The target is a cytochrome b5 heme-binding domain-containing protein from unclassified Klosneuvirinae.

Target sequence: MKMRSFTLDEVKVHNGEKDCWIVIRDFVYDVTEFLELHPGGKEVLLKCGGTDCTGEFEEIMHSDAAEKLMEKYLVGRYSRLVVKEVEED

Starting binder, a nanobody numbered sequentially along its chain: QVQLVESGGGSVQPGGSLRLSCVVSGYTVSNLIVGWFRQVPGKGLEWVSGIYGRTGDAYYADSVKGRFTISQDNAKNTVYLQMNSLKPEDTAMYYCAAQPSGGGTIISRTYWGKGTQVTVSS

Predicted structure:
Amino acid sequence: MKMRSFTLDEVKVHNGEKDCWIVIRDFVYDVTEFLELHPGGKEVLLKCGGTDCTGEFEEIMHSDAAEKLMEKYLVGRYSRLVVKEVEED
Amino acid sequence: QVQLVESGGGSVQPGGSLRLSCVVSGYTVSNLIVGWFRQVPGKGLEWVSGIYGRTGDAYYADSVKGRFTISQDNAKNTVYLQMNSLKPEDTAMYYCAAQPSGGGTIISRTYWGKGTQVTVSS
């Protein structure tokens, strides 16, 4: 399966109620449809919209069902560039 | 294996109060994000309020701010929704829902209760 890579600049614009992406580890997820179903409300997810929220949301659910659910929201990989002079991309 | 059981629904006059309970078993409430949703027949679910068990932080939909209070009692493993100044528009089936807070993924399994009916009418 080919998977597109996204830069921070590409991800960060997806930060609204109608278009919300988040980064978990090395992957980008479109969680727009989950916003209305989050038990804690949509604002905590929107605060993470367009950002890397690995630390705030990561942890314990190690079930095959949870991993398959995450696949439904997956849009691509997150590209972490280590070269600071790469600004035009 | 996580189970949520709501109670405290019923019929009340406009302006009245009710307190809903969501008793949790199979998981510690302080490690959950617990929310209340409501549904009027023929309409979609509406998020009402949520509480983060690890911090106690509470959040509310605009339609209920100032009238509803969500809280938790860790000793009873229970989340409450105190509903004051009830309006006919608050009539709905109310569900509690939960997902792991400090140990879950962003899209974690959500556990749902069976619902409790709230009816506000003259």

All structures and binding changes described here are computed predictions, not laboratory measurements.

The first mutant changes Gln99 to Leu in the binder's CDR3 and is predicted to bind the target better. Gln99 rests against target Pro39. Leucine keeps that contact and also reaches target Phe34, while binder Ile107 picks up target Ala66. A nonpolar side chain probably suits these two rings better than an amide that needs hydrogen-bonding partners. This mutant becomes the parent sequence.

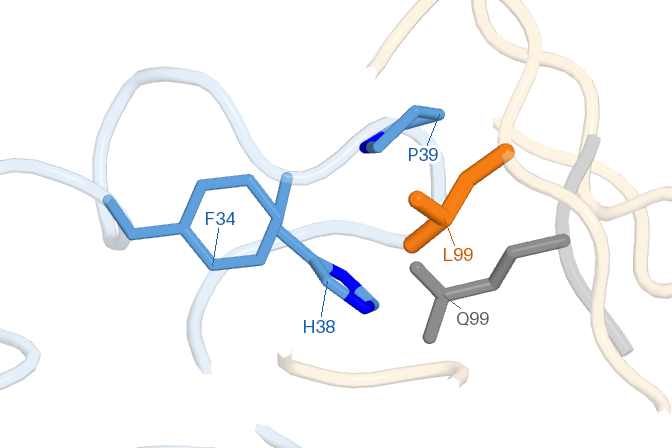
Gln99 to Leu beside target Phe34, His38 and Pro39, with the old side chain in gray, the new one in orange and target residues in blue. Only one of the repeated predictions is pictured each time, with dashes for its possible hydrogen bonds; some don't hold up in repeat predictions, and the text doesn't count them.

For Tyr59 to His in CDR2, with Gly102 to Phe and Gly103 to Ser in CDR3, the prediction is a neutral change. Either residue at position 59 only grazes target Gly40. Phe102 lies against target Glu59 and Met61, and Ser103 brushes target Phe57, but binder Ile107 loses target Ala66. The gains and the loss may cancel, and the parent sequence stays.

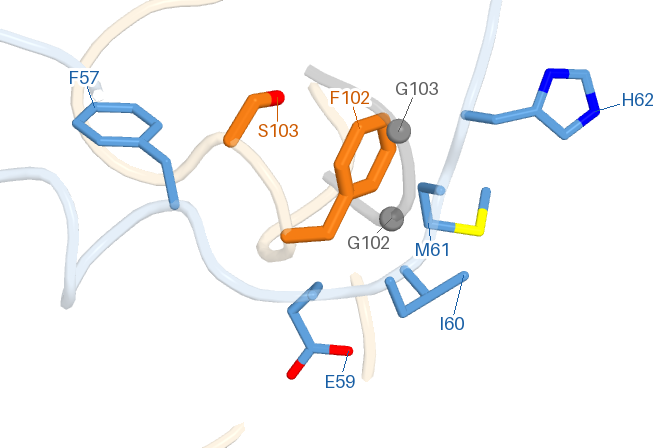
Gly102 to Phe and Gly103 to Ser near target Phe57, Glu59, Ile60, Met61 and His62.

Swapping Val34 to Ala and Gly35 to Asp in CDR1, along with Gly102 to Thr, is expected to leave a far weaker binder. No reliable binding mode emerges. In the parent sequence, Val34 and Gly35 both sit at the edge of target Pro39. A carboxylate beside that nonpolar ring is a plausible cause, although the mutations are not separated here. None is kept.

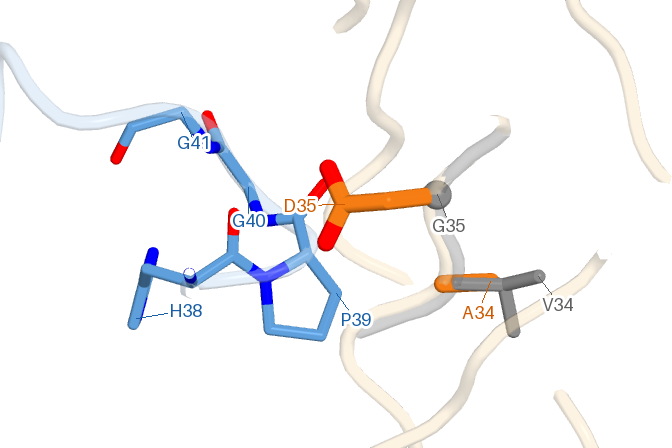
Gly35 to Asp and Val34 to Ala, overlaid on the parent pose near target His38, Pro39, Gly40 and Gly41.

The mutant carrying Gly103 to Ala and Ile107 to Val, both in CDR3, is predicted to bind about as well as the parent sequence. Ala103 makes a glancing contact with target Ile60, and Val107 meets target Met70 in place of Met61 and Ala66. One nonpolar contact appears to substitute for another, and neither mutation is retained.

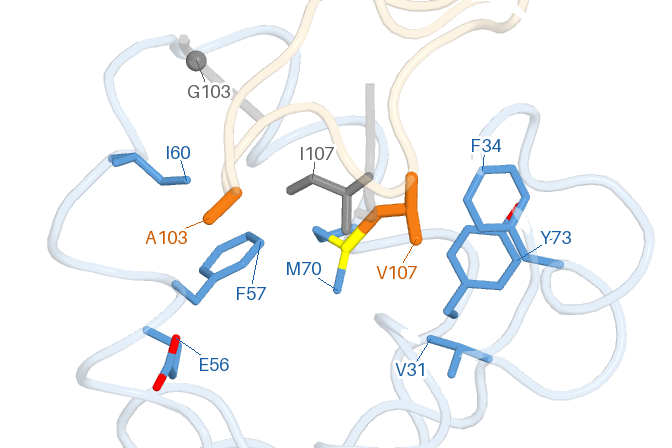
Ile107 to Val and Gly103 to Ala, with target residues including Phe34, Ile60 and Met70.

Thr55 to Val in CDR2, combined with Leu99 to Gln and Ile107 to Leu, amounts to a predicted setback. The complex cannot be placed with confidence. Thr55 has no consistent target contact to lose, whereas restoring Gln99 undoes the earlier gain beside target Phe34 and Pro39. That reversal is the likeliest explanation, and the parent sequence stands.

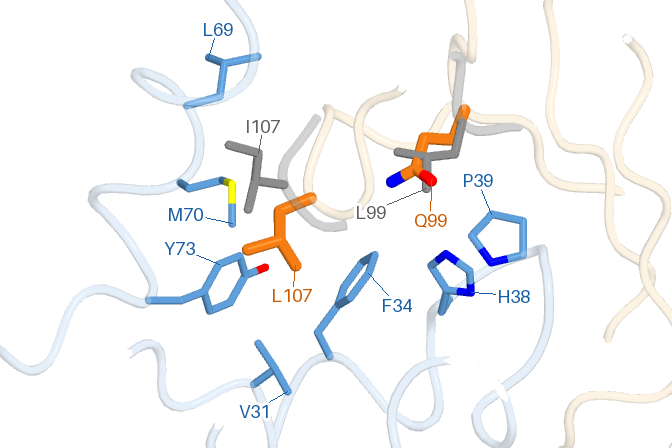
Ile107 to Leu and Leu99 to Gln, with target residues including Phe34, Pro39, Leu69 and Tyr73.

Introducing Gly103 to Pro, Thr105 to His and Ile107 to Leu in CDR3 should leave an equally good binder, according to the prediction. Pro103 gains target Glu59, His105 only skims target His38, and Leu107 settles against target Val31, Leu69 and Tyr73. The partners of position 107 change again without net benefit, suggesting that this part of the loop has no single preferred seat. The mutations are set aside.

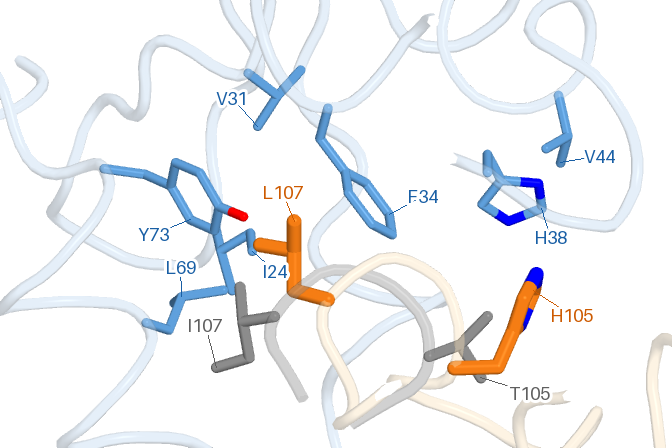
Ile107 to Leu and Thr105 to His, with target residues including Val31, His38, Leu69 and Tyr73.

The Thr105 to Met mutant is also predicted to bind about as well as the parent sequence. Threonine lightly touches target Phe34, His38 and Ile60, while methionine makes firmer contact with Ile60 alone. The cost of ordering a long, flexible side chain may offset that packing. Thr105 remains.

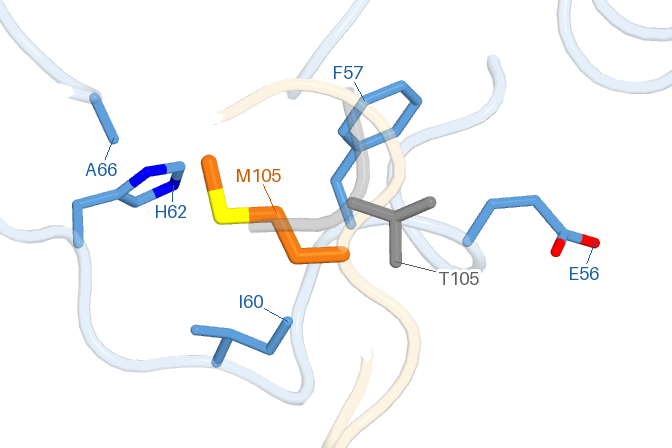
Thr105 to Met near target Phe57, Ile60 and His62, with the parent binder overlaid on the new pose.

For Ala98 to Leu, at the base of CDR3, the computed result is a large setback. Ala98 lies just within reach of target Pro39, and the mutant has no dependable pose. Although leucine helps at the next position, here its bulk probably crowds the proline or disturbs the base of the loop. Alanine is retained.

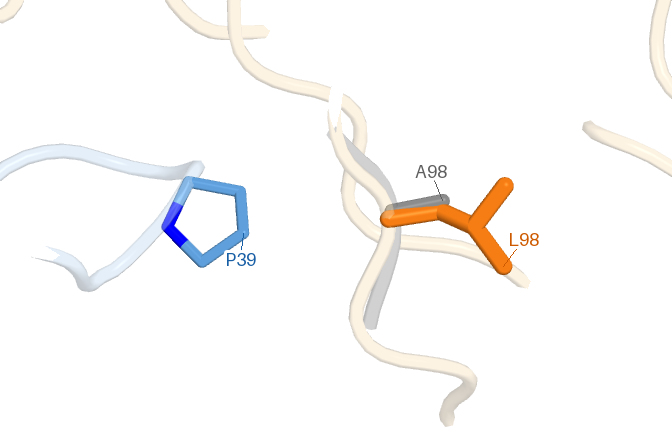
Ala98 to Leu, overlaid on the parent pose beside target Pro39.

Changing Ile107 to Thr is expected to leave an equally good binder. Contacts with target Met61 and Ala66 give way to a light touch on Ala65, but the pose shifts and binder Leu99 gains target Met61. Since a small polar residue serves as well, position 107 seems to contribute little that cannot be replaced. The parent sequence is unchanged.

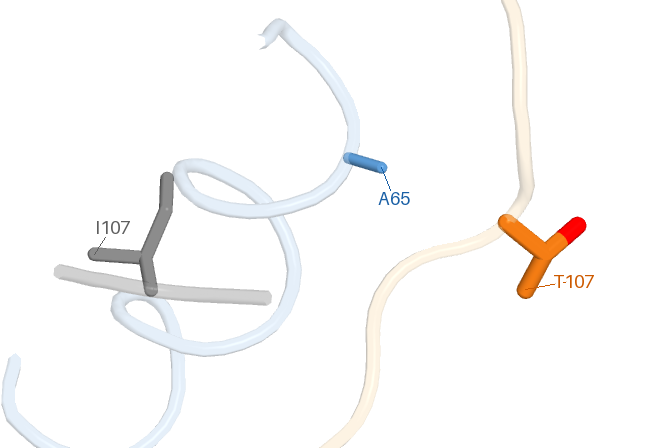
Ile107 to Thr beside target Ala65, with the parent binder overlaid on the new pose.

The mutant with Ser101 to Thr and Ser108 to Pro, both in CDR3, is predicted to bind better. Ser101 only grazes target Ile60, whereas Thr101 packs against Ile60 and Met61 and forms a main-chain hydrogen bond with target His62. Ser108 has no stable partner, but Pro108 sits on the helical target residues Ala65, Lys68 and Leu69. The binder repositions, bringing its Tyr52 onto target Ile60 and its Leu99 onto target Leu69, while its Ile107 leaves target Ala66. Both new residues add nonpolar surface and restrict the backbone, which may steady the loop, though their contributions cannot be separated. This mutant becomes the parent sequence.

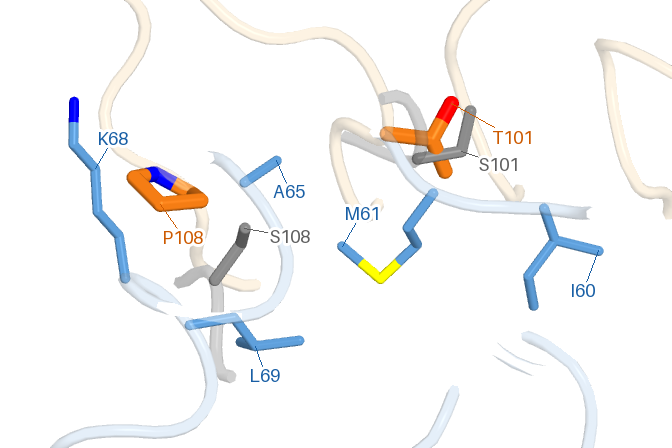
Ser101 to Thr and Ser108 to Pro against target Ile60, Met61, Ala65, Lys68 and Leu69, with the previous binder overlaid on the new pose.

Gly50 to Arg in CDR2 is a large predicted setback. Gly50 borders target Pro39, between binder Trp47 and Tyr52, which hold the same target loop. No trustworthy complex forms with arginine, probably because a long, charged side chain fills space that the loop needs. Glycine stays.

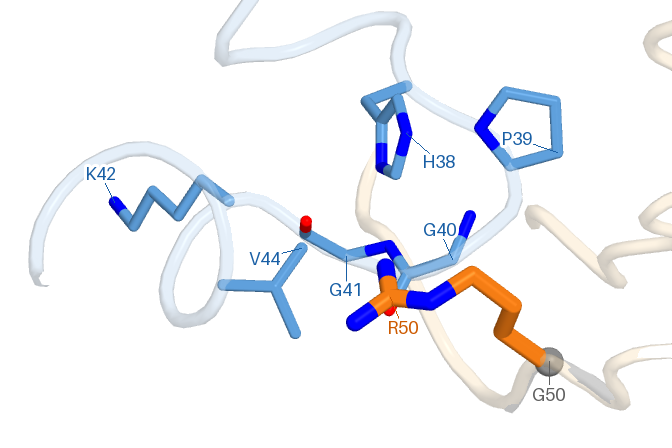
Gly50 to Arg, overlaid on the parent pose near target His38 through Lys42 and Val44.

Swapping Gly35 to Glu is expected to leave a far weaker binder, again without a reliable pose. Gly35 also borders target Pro39. This single mutation supports the suspicion about Asp35, since both add bulk and negative charge where the proline ring approaches. Size and charge cannot be told apart as causes, and the mutant is discarded.

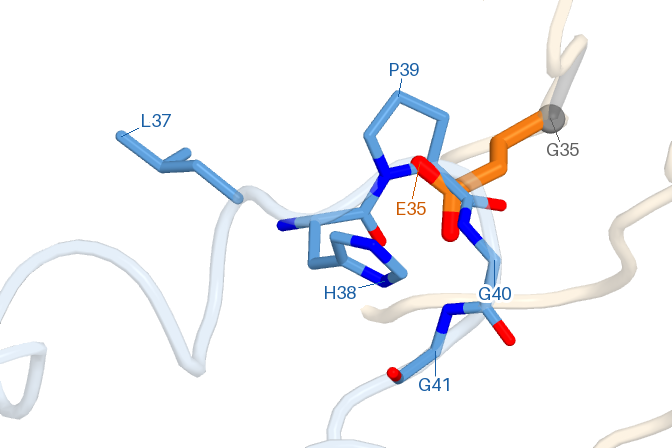
Gly35 to Glu, overlaid on the parent pose near target Leu37 through Gly41.

The mutant combining Ile33 to Val in CDR1, Arg54 to Asn in CDR2 and Gly104 to Glu in CDR3 is predicted to bind worse. Val33 still meets target Pro39, though with a smaller side chain. Asn54 loses the faint contacts of arginine with target Glu59 and Ile60, and Glu104 loses those of glycine with target Asp64 and Lys68. Repulsion from Asp64 may contribute, but no one mutation can be blamed, and none is carried forward.

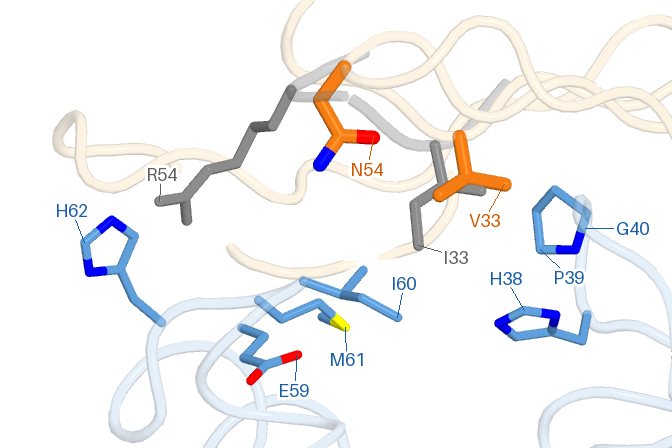
Ile33 to Val and Arg54 to Asn, with target residues including Pro39, Glu59 and Ile60.

For Arg54 to Pro alone, the prediction is an improvement. Proline gives up the light contact with target Glu59 and still only brushes Ile60, so its own contacts do not explain the gain. Binder Ile33, however, now packs against target Ile60. A stiffer, less bulky CDR2 may let the neighboring loop seat more closely. Pro54 joins the parent sequence.

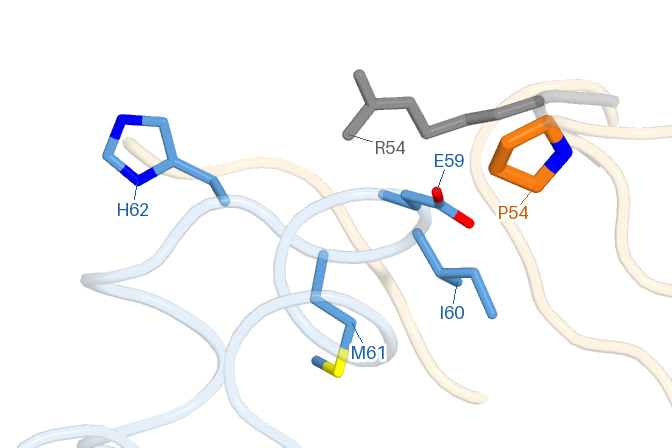
Arg54 to Pro near target Glu59, Ile60, Met61 and His62.

Introducing Leu32 to Ala in CDR1, with Gly102 to Thr and Thr110 to Val in CDR3, is expected to give a stronger binder. Position 32 has no regular target contact before or after. Thr102 turns a marginal contact with target His62 into packing, and Val110 does the same with target Phe34 and Pro39. Valine resembles threonine in shape but has a methyl in place of the hydroxyl, which plausibly suits these rings. The gain belongs to the set, and all three enter the parent sequence.

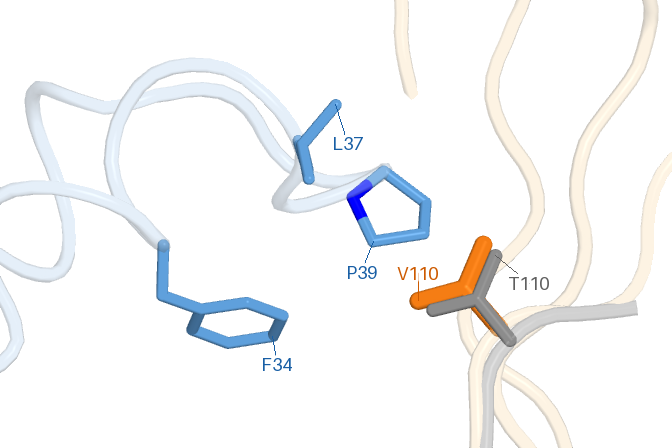
Thr110 to Val beside target Phe34, Leu37 and Pro39.

The mutant with Gly50 to Arg and Tyr59 to Arg in CDR2, plus Ala97 to Thr in CDR3, is predicted to bind far worse. The original residues all fringe target Pro39 or Gly40, and the mutant has no credible pose. Arg50 alone has already had this effect, so little can be inferred about the other two. The parent sequence stands.

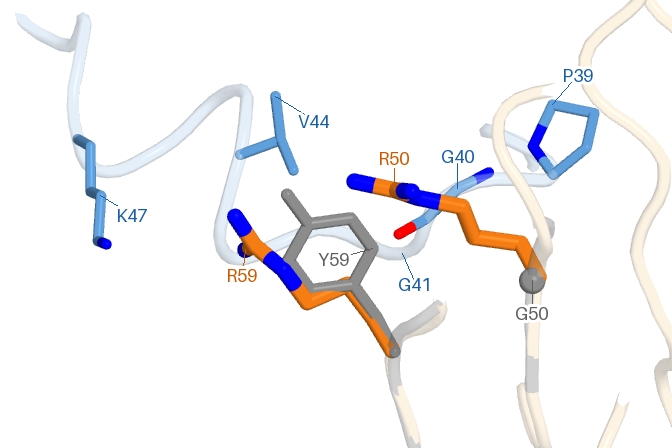
Tyr59 to Arg and Gly50 to Arg, overlaid on the parent pose near target Pro39, Gly40, Gly41, Val44 and Lys47.

Ala97 to Lys with Val110 to Ile is a large computed setback, and the binding mode becomes uncertain. In the parent sequence, Ala97 skirts target Pro39 and Val110 lies against target Phe34 and Pro39. Both mutations enlarge residues around the proline. The long, charged lysine is the more drastic change, but crowding by isoleucine cannot be excluded. Neither is kept.

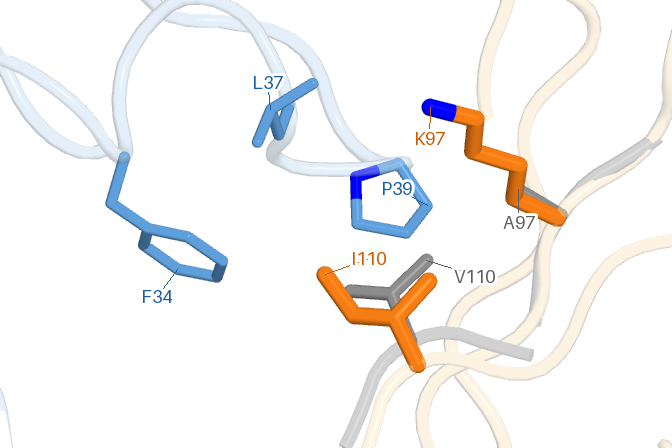
Val110 to Ile and Ala97 to Lys, overlaid on the parent pose near target Phe34, Leu37 and Pro39.

Swapping Ala32 to Ser and Val110 to Thr is expected to leave a weaker binder. Position 32 remains away from the target, while Thr110 loses target Phe34 and only grazes Pro39. This mirrors the earlier gain and points to a preference for valine at 110, although position 32 changes in both comparisons. The parent sequence is retained.

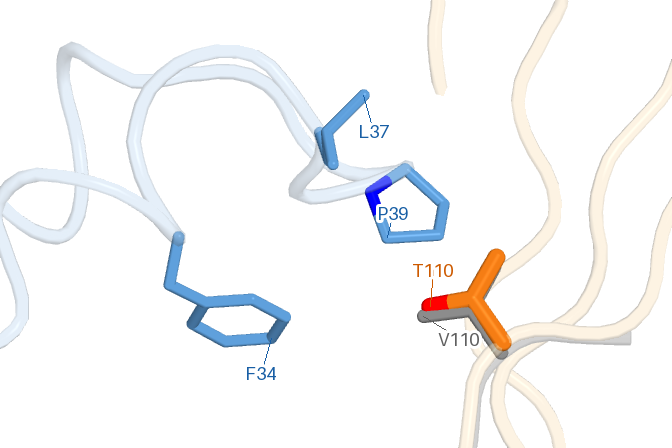
Val110 to Thr beside target Phe34, Leu37 and Pro39.

The mutant carrying Tyr52 to Ser in CDR2, with Gly103 to Pro and Arg109 to Tyr in CDR3, is predicted to bind far worse. Tyr52 spans target Gly40, Val44 and Ile60, whereas serine keeps only a faint contact with Ile60. Pro103 gains packing on target His62 and Ala65, and position 109 stays at the margin of target Leu69. Loss of the aromatic ring is the likeliest cause, though it is not tested alone. The mutations are not adopted.

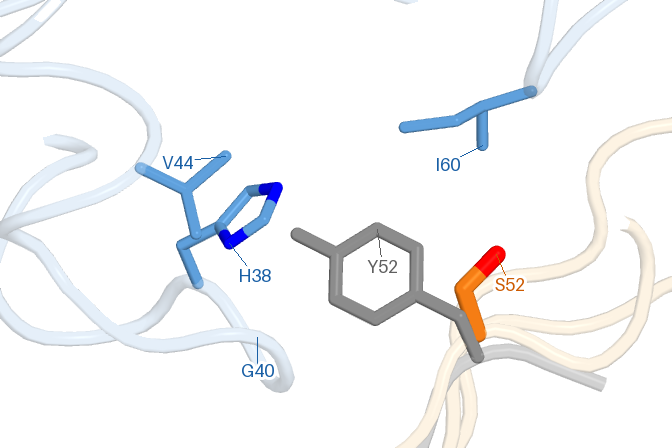
Tyr52 to Ser near target His38, Gly40, Val44 and Ile60.

The best design overall is therefore the standing parent sequence, which carries Leu32 to Ala, Arg54 to Pro, Gln99 to Leu, Ser101 to Thr, Gly102 to Thr, Ser108 to Pro and Thr110 to Val. It is predicted to bind far better than the starting nanobody, with moderate confidence in the modelled interface.

Final sequence: QVQLVESGGGSVQPGGSLRLSCVVSGYTVSNAIVGWFRQVPGKGLEWVSGIYGPTGDAYYADSVKGRFTISQDNAKNTVYLQMNSLKPEDTAMYYCAALPTTGGTIIPRVYWGKGTQVTVSS

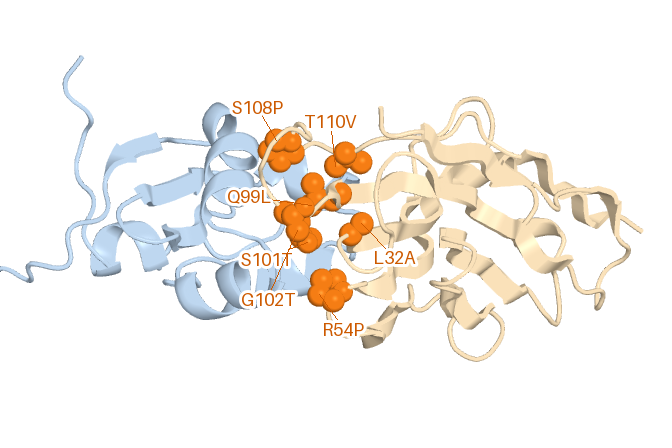
The final complex, with the target in pale blue, the binder in pale orange and side chains that differ from the start as orange spheres.

The predictions favor a close-fitting, largely nonpolar pocket around target Pro39. Binder Ile33, Leu99 and Val110 line it with aliphatic side chains, and Val110 also covers target Phe34. Aromatic residues complete the site: framework Phe37 meets target Leu37 and Pro39, framework Trp47 hydrogen-bonds to the Pro39 backbone and covers target Gly40 and Gly41, and Tyr52 bridges to target Val44 and Ile60. The two framework residues are never varied, so their importance rests on the modelled contacts.

Along target Ile60 to Leu69, the predictions favor compact residues that can pack or hydrogen-bond. Binder Thr101 bonds to the backbone of target Ile60 and His62, Thr102 rests on His62, the Gly104 backbone bonds to target Asp64, and Pro108 lies on the adjoining helix. Proline is also preferred at binder position 54, while extra contacts at 103, 105 and 107 bring no predicted gain in the mutants tried. The changes to avoid are large or charged side chains at binder positions 35, 50, 98 and probably 97, polar residues at 99 and probably 110, and, most likely, removal of the ring at 52.